The target is bacterial ribosome-binding factor A: MPSKLRLTKIGDRFRQELSEMLVKQEIHDPRLFGVTITEVKVDRELAFASIYVSALEGNTRSKEILKGFESASSFIRKILSERIELRSFPRLRFFWDPTPERVDRIEKLFSQIQQQESDEKPTAESNKENKIDE

The starting antibody Fv, numbered sequentially along each chain: VH: EVKLEESGAELVRPGASVTLSCAASGYDFTDSILHWVKQPPVGGLEWIGTLWVDSGLTAYNQNFKGRATLTADKSSSTAYMELRSLTSEDSAVYYCTRLVINNSAGGSHTYLGYWGQGTSVTVSS VL: DIQMTQSPSSLSASLGGKVTITCQSSQDINKYLGWYQHKPGKGPRLLIHYASKLEPDIPSRFSGSGSGRDYSFSISNLEPEDTATYYCLQLKSLPYTFGAGTKLELK

The two are predicted to dock like this:
């Protein structure tokens, strides 16, 4: 049974290899364009690898992205198993990671508050969403 | 058997709008990624836009942005393209086509494998 | 946007002969390119995807090759039904773009 440190290293290796596959477009699926792998967690028994994903557009694409990963799961697992040597190769599970979206919203809000204070404008705070339809 | 059946020919006036339909059968329509393609009488084929049927997401060619709207009715397995503010340059044959995504342990392959028969649109005064 | 430059614009060839059509992309498209046959009154027909993978119902006299920015499509043992316009299409990124087409006529 791998140690906790070894499981972390395995997860990092999965993230690196899968990220490279996406950047090089080794998976030809338009649902997966512009997707980021944020974290990979591998369980102690090497039965499952939990892969967390995000995209710059935020949650609007999450449904199609997860469908793309589920559709490509067998191909991804095959390629990863050829690049990462393990006694037992885990099954892949894909999850949406909202964390980058939440951090970005918080940072934008802080910038608006600081700019308002710096400009001395009595503007009510608002939650503005940048919507890009199309 | 996968089939895409497009609506019949249209004769419309400049400045008007037209809505073309593409009825799908032989596969799970909700998993479709559909594209629309223009074939003018002179010149080559031009991609208009993409519809992800399940989510309703769309992407458009900049040349059609603001004038084209792609939608679908999941209950009737039919996709639609509305094209507005028509000019004589919009006279063309319009195709719907289904993107095939084959992801298996053997490979990741994507292509426009299924096409409708085309709808002729003539814009004349 | 990725531009596709297809050559030649037209061809005239004899039955039983061979023709070659080329497409050059403005950037590397990683073999994400298809070849299509188009006849009047019908929708385009996919012949080859991923630059070289022949579709199941397409005769082996059709072939494709290439990588990076340079791609070729050939028809050998030309038959009368091969009279058509042929297009390449890149599927690397949106907007998807076609070559201008090659009209093939048999003598």

All structures here are computed, and every verdict on binding is a prediction from the modeled interface, not a measurement.

## Round 1: Two loops

How does heavy-chain D54->L/S108->V compare with the starting design, our first reference?

Result: The pair is predicted to be neutral, so the reference stands. In CDR-H2, D54 forms salt bridges with the target's helical K63 and K67 but lies near the like-charged E64; leucine rests against all three. In CDR-H3, S108 lies against target I27 and F75 and hydrogen-bonds to the H28 backbone. Valine adds contact with A72 and bonds to H28 through its own backbone, while heavy-chain N103 loses its hydrogen bond to target D29. The separate effects cannot yet be told apart.

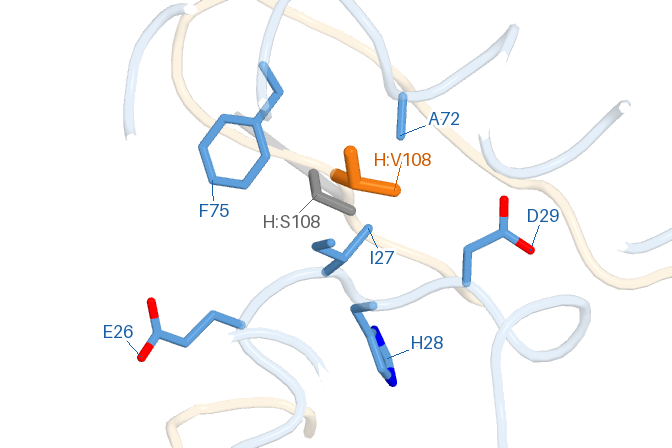
Heavy-chain S108->V near target I27, H28, A72 and F75, with the old side chain gray, the new one orange and target residues blue. Dashes in these pictures mark polar contacts in a single prediction; the description keeps to bonds found in a majority of the models.

## Round 2: An aromatic ring

What does heavy-chain W52->F do in CDR-H2?

Result: The prediction is again neutral, and W52 stays. Tryptophan leans on target E64, while phenylalanine also reaches P30 and R31. Either ring appears to serve, and the added contacts bring no evident gain.

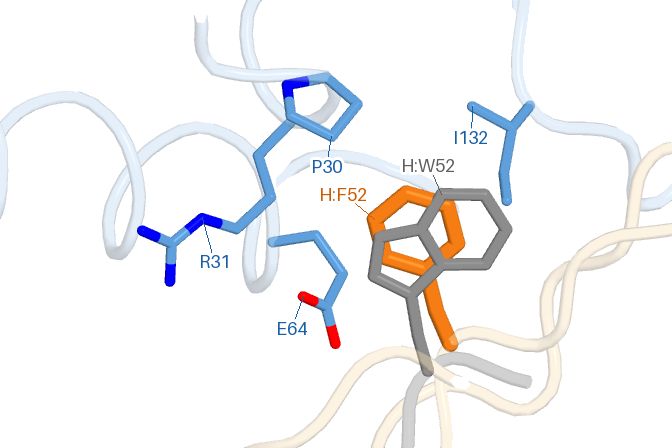
Heavy-chain W52->F beside target P30, R31 and E64.

## Round 3: Adjacent positions

How does heavy-chain G107->T/S108->D fare in CDR-H3?

Result: It is predicted to strongly destabilize the complex. In the reference, G107 grazes target F75 and S108 sits against I27 and F75, but the variant cannot be placed reliably. A charge beside these nonpolar residues may be costly, as may the loss of glycine's flexibility.

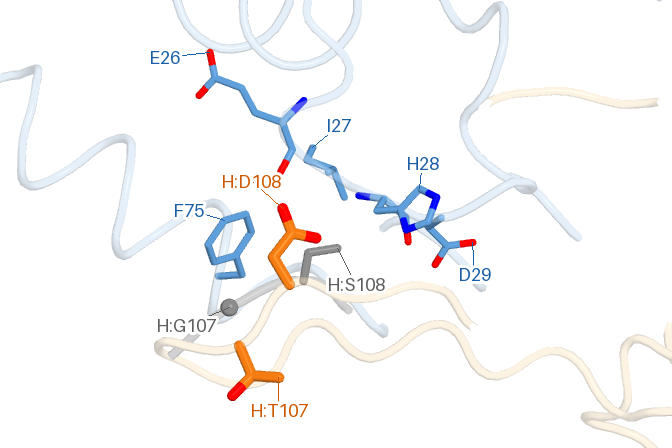
Heavy-chain G107->T/S108->D overlaid on the reference pose, near target I27, H28 and F75.

## Round 4: Leucines in CDR-H3

What follows from heavy-chain I101->L/S104->L?

Result: This pair is predicted to be highly deleterious, with no dependable binding arrangement. I101 normally rests on target D29 and P30, and S104 only brushes F75. Altered branching at 101 or extra bulk at 104 could disturb the loop, but neither is tested alone.

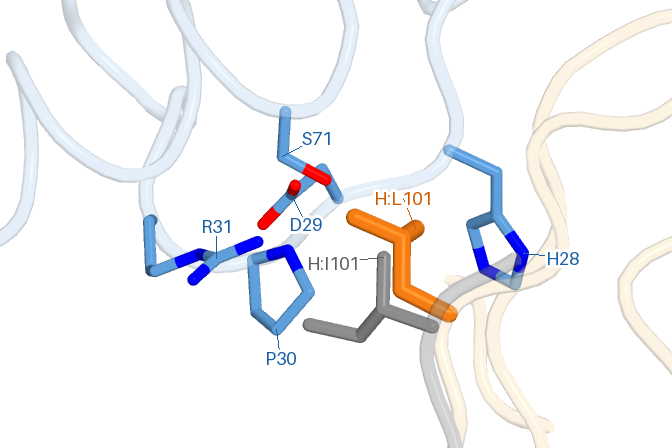
Heavy-chain I101->L overlaid on the reference pose, near target D29, P30 and R31.

## Round 5: Serine to valine

What does heavy-chain S108->V do by itself?

Result: Alone, it is predicted to destabilize the complex severely, and its placement becomes uncertain. Valine might seem suited to target I27 and F75, but it lacks the hydroxyl that serine can offer the H28 backbone. The neutral outcome of round 1 suggests that D54->L offsets the damage there.

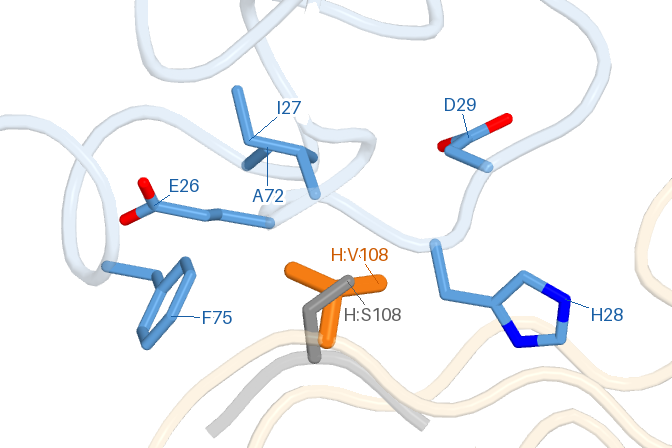
Heavy-chain S108->V overlaid on the reference pose, near target I27, H28 and F75.

## Round 6: Both chains

What happens with heavy-chain I33->M and light-chain L91->P together?

Result: The combination is predicted to be neutral and is not kept. In CDR-H1, isoleucine contacts target R31, whereas methionine contacts P30. In CDR-L3, proline preserves leucine's backbone hydrogen bond to target H28, which may explain why a different side chain is tolerated. Light-chain K92 also gains a hydrogen bond to target Q25.

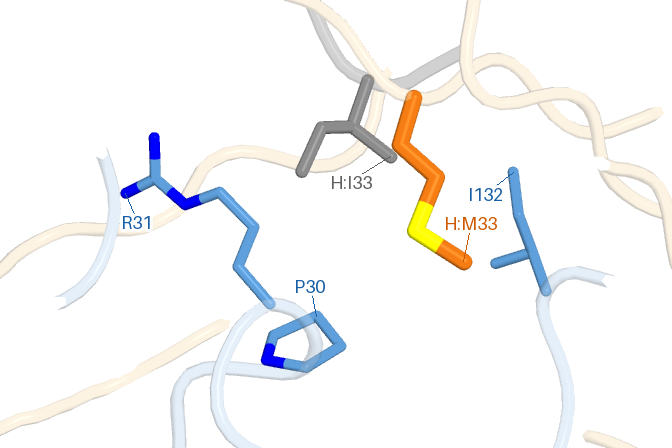
Heavy-chain I33->M beside target P30 and R31.

## Round 7: Two hydroxyl groups

How does heavy-chain S104->V/T110->Q affect the complex?

Result: A large destabilization is predicted, and no trustworthy pose emerges. S104 has only a glancing contact with target F75, but T110 lies against H28 and hydrogen-bonds to its backbone. The longer glutamine may not reproduce that geometry. However, round 4 also puts a nonpolar residue at 104, so that position could share the blame.

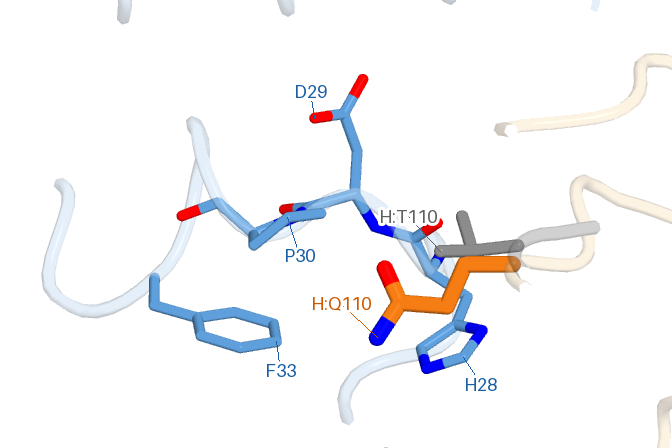
Heavy-chain T110->Q overlaid on the reference pose, near target H28, D29 and P30.

## Round 8: The tip of CDR-H3

What is the effect of heavy-chain A105->Y/G107->M?

Result: The replacements are predicted to be deleterious. A105 skims the target's helical S74, F75 and K78, while tyrosine finds no lasting contact. Methionine, like glycine, only grazes F75. The added bulk thus brings no new packing and may make the loop's shape less favorable.

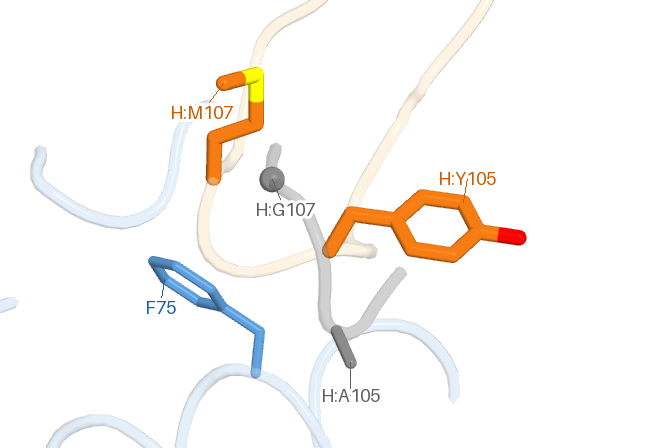
Heavy-chain A105->Y/G107->M near target F75, with the old binder overlaid on the new pose.

## Round 9: Asparagine to serine

What comes of heavy-chain N103->S in CDR-H3?

Result: This single replacement is predicted to be strongly deleterious, leaving the binding mode unresolved. N103 hydrogen-bonds to target D29 and S71 and nestles against S71 and A72, linking a target loop to a helix. Serine is also polar, but probably too short to span that gap.

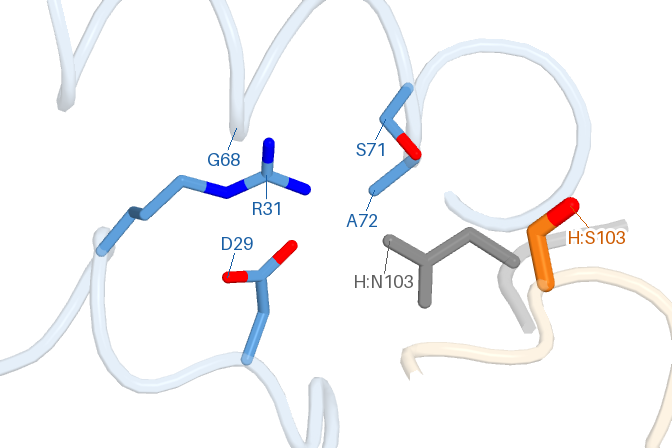
Heavy-chain N103->S overlaid on the reference pose, near target D29, S71 and A72.

## Round 10: CDR-H1 and CDR-L1

How does heavy-chain I33->L fare alongside light-chain Y32->D?

Result: Together they are predicted to destabilize the complex greatly, and no reliable pose is found. Heavy-chain I33 contacts target R31, while light-chain Y32 covers Q25 and H28 and hydrogen-bonds to the Q25 backbone. Aspartate lacks that ring and reach, and would put a negative charge near target E26. It is the likelier culprit, though the pairing leaves this unproven.

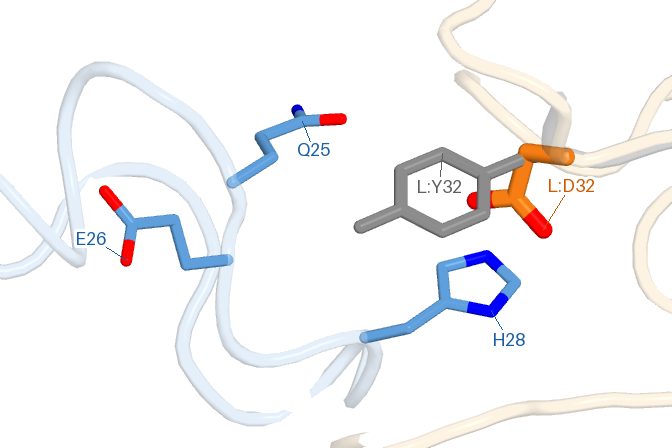
Light-chain Y32->D overlaid on the reference pose, near target Q25, E26 and H28.

## Round 11: Serine to glutamine

What does heavy-chain S108->Q change?

Result: Glutamine is predicted to destabilize the complex. It keeps serine's contacts with target I27 and F75 and the hydrogen bond to the H28 backbone, and adds packing against H28. Yet heavy-chain N103 loses its hydrogen bonds to target D29 and S71. Polarity alone seems insufficient at 108, where a larger residue may displace the rest of the loop.

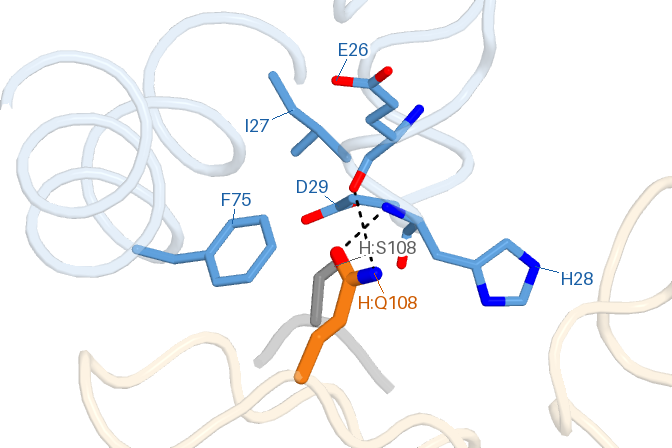
Heavy-chain S108->Q beside target I27, H28 and F75.

## Round 12: Aspartate to leucine

What does heavy-chain D54->L do by itself?

Result: It is predicted to stabilize the complex and becomes the reference. The salt bridges to target K63 and K67 give way to packing against K63 and E64. Exposed salt bridges often contribute little, so relieving repulsion from E64 and covering the side chains' carbon atoms plausibly outweighs their loss. Nearby, heavy-chain W52 gains a hydrogen bond to the target's P30 backbone and heavy-chain I33 moves from R31 to P30, although heavy-chain S55 loosens its hold on target E64.

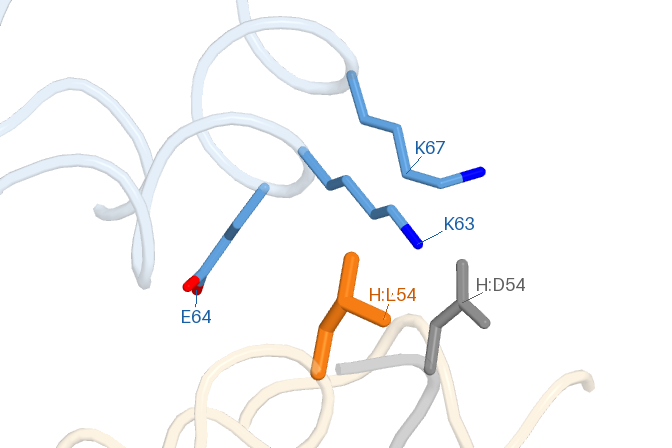
Heavy-chain D54->L beside target K63, E64 and K67.

## Round 13: The periphery

With L54 in place, what does heavy-chain T58->Q/Y111->G do?

Result: The pair is predicted to be beneficial, and both replacements join the reference. Neither original residue contacts the target consistently; Q58 in CDR-H2 merely brushes target N130, and G111 in CDR-H3 makes no steady contact. Heavy-chain S55 regains its backbone hydrogen bond to target E64, and light-chain K92 forms one to Q25, while some CDR-H3 packing is lost. Direct contacts do not explain the gain, which may come from the loops settling differently.

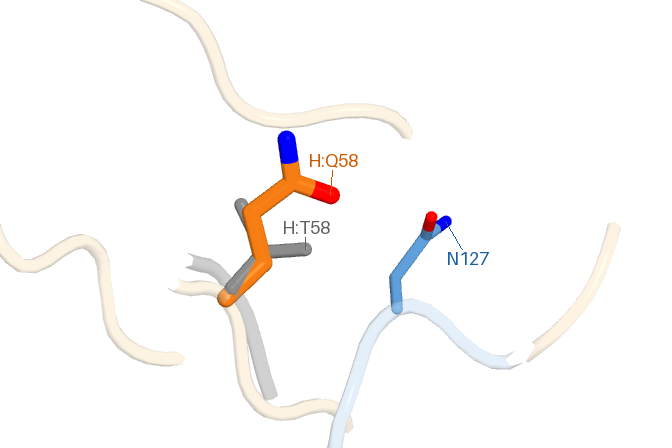
Heavy-chain T58->Q near target N127, with the old binder overlaid on the new pose.

## Round 14: Valine in a new setting

How does heavy-chain S108->V behave alongside L54, Q58 and G111?

Result: It is predicted to be highly deleterious. Valine contacts target I27, H28 and A72 but gives up F75, and a backbone-to-backbone bond replaces serine's hydrogen bond to H28. Heavy-chain I101 leaves target P30, and heavy-chain N103 loses D29 and A72. As in rounds 1 and 11, enlarging 108 accompanies a weaker network around N103, which points to crowding.

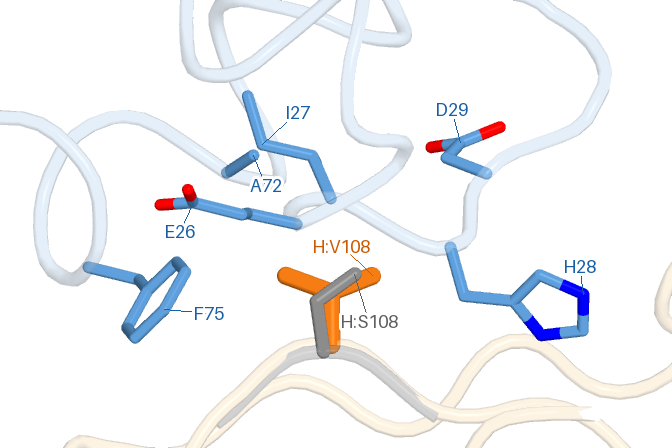
Heavy-chain S108->V beside target I27, H28, A72 and F75.

## Round 15: Glycine and serine

What is the outcome of heavy-chain G56->L/S108->K?

Result: Marked destabilization is predicted, so the reference is retained. G56 in CDR-H2 grazes target N130 and S108 engages I27, H28 and F75, but neither new residue holds a contact. The binder shifts, and heavy-chain W52 loses target P30. New backbone hydrogen bonds to target H28 evidently do not compensate. Lysine may be too large for this site, though losing the glycine could also matter.

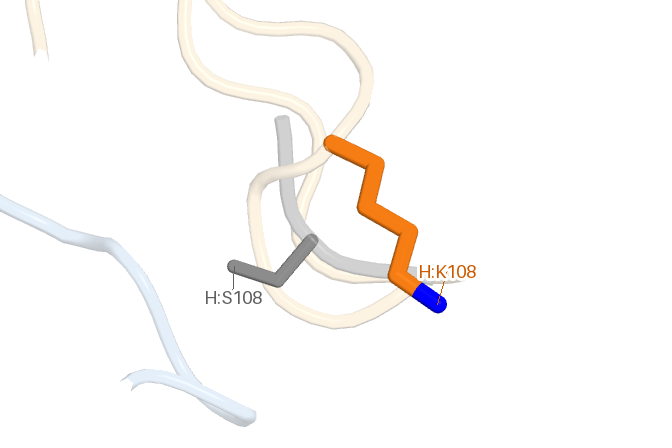
Heavy-chain S108->K, with the old binder overlaid on the new pose and no target residue close enough to draw.

## What the target wants

The best design carries heavy-chain D54->L/T58->Q/Y111->G and is predicted, with a confidently modeled interface, to form a far more stable complex than the start: VH: EVKLEESGAELVRPGASVTLSCAASGYDFTDSILHWVKQPPVGGLEWIGTLWVLSGLQAYNQNFKGRATLTADKSSSTAYMELRSLTSEDSAVYYCTRLVINNSAGGSHTGLGYWGQGTSVTVSS VL: DIQMTQSPSSLSASLGGKVTITCQSSQDINKYLGWYQHKPGKGPRLLIHYASKLEPDIPSRFSGSGSGRDYSFSISNLEPEDTATYYCLQLKSLPYTFGAGTKLELK

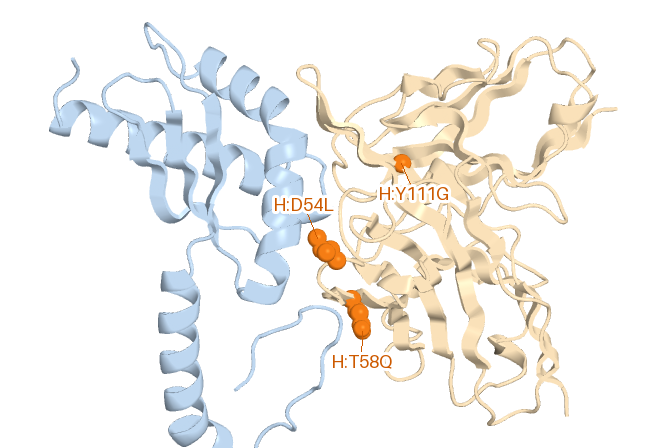
The final complex, with the target pale blue, the binder pale orange and side chains that differ from the start as orange spheres.

The predictions favor a precise fit along the target's Q25 to P30 stretch and the helix bearing S71 and F75. Heavy-chain 103 prefers an asparagine that bridges target D29 and S71, and heavy-chain 108 a small, polar serine. Heavy-chain I101 and T110 and light-chain Y32 also look worth keeping, though they are tested only in pairs. Light-chain 91 and 92 supply backbone hydrogen bonds to target H28 and Q25.

Against target K63, E64 and K67, the predictions favor leucine over aspartate at heavy-chain 54, with either tryptophan or phenylalanine at 52. Q58 and G111 in that chain are supported only together. They weigh against larger or charged residues at heavy-chain 108, added bulk at the CDR-H3 tip, and any replacement that gains a local contact at the expense of the hydrogen bonds made by heavy-chain N103.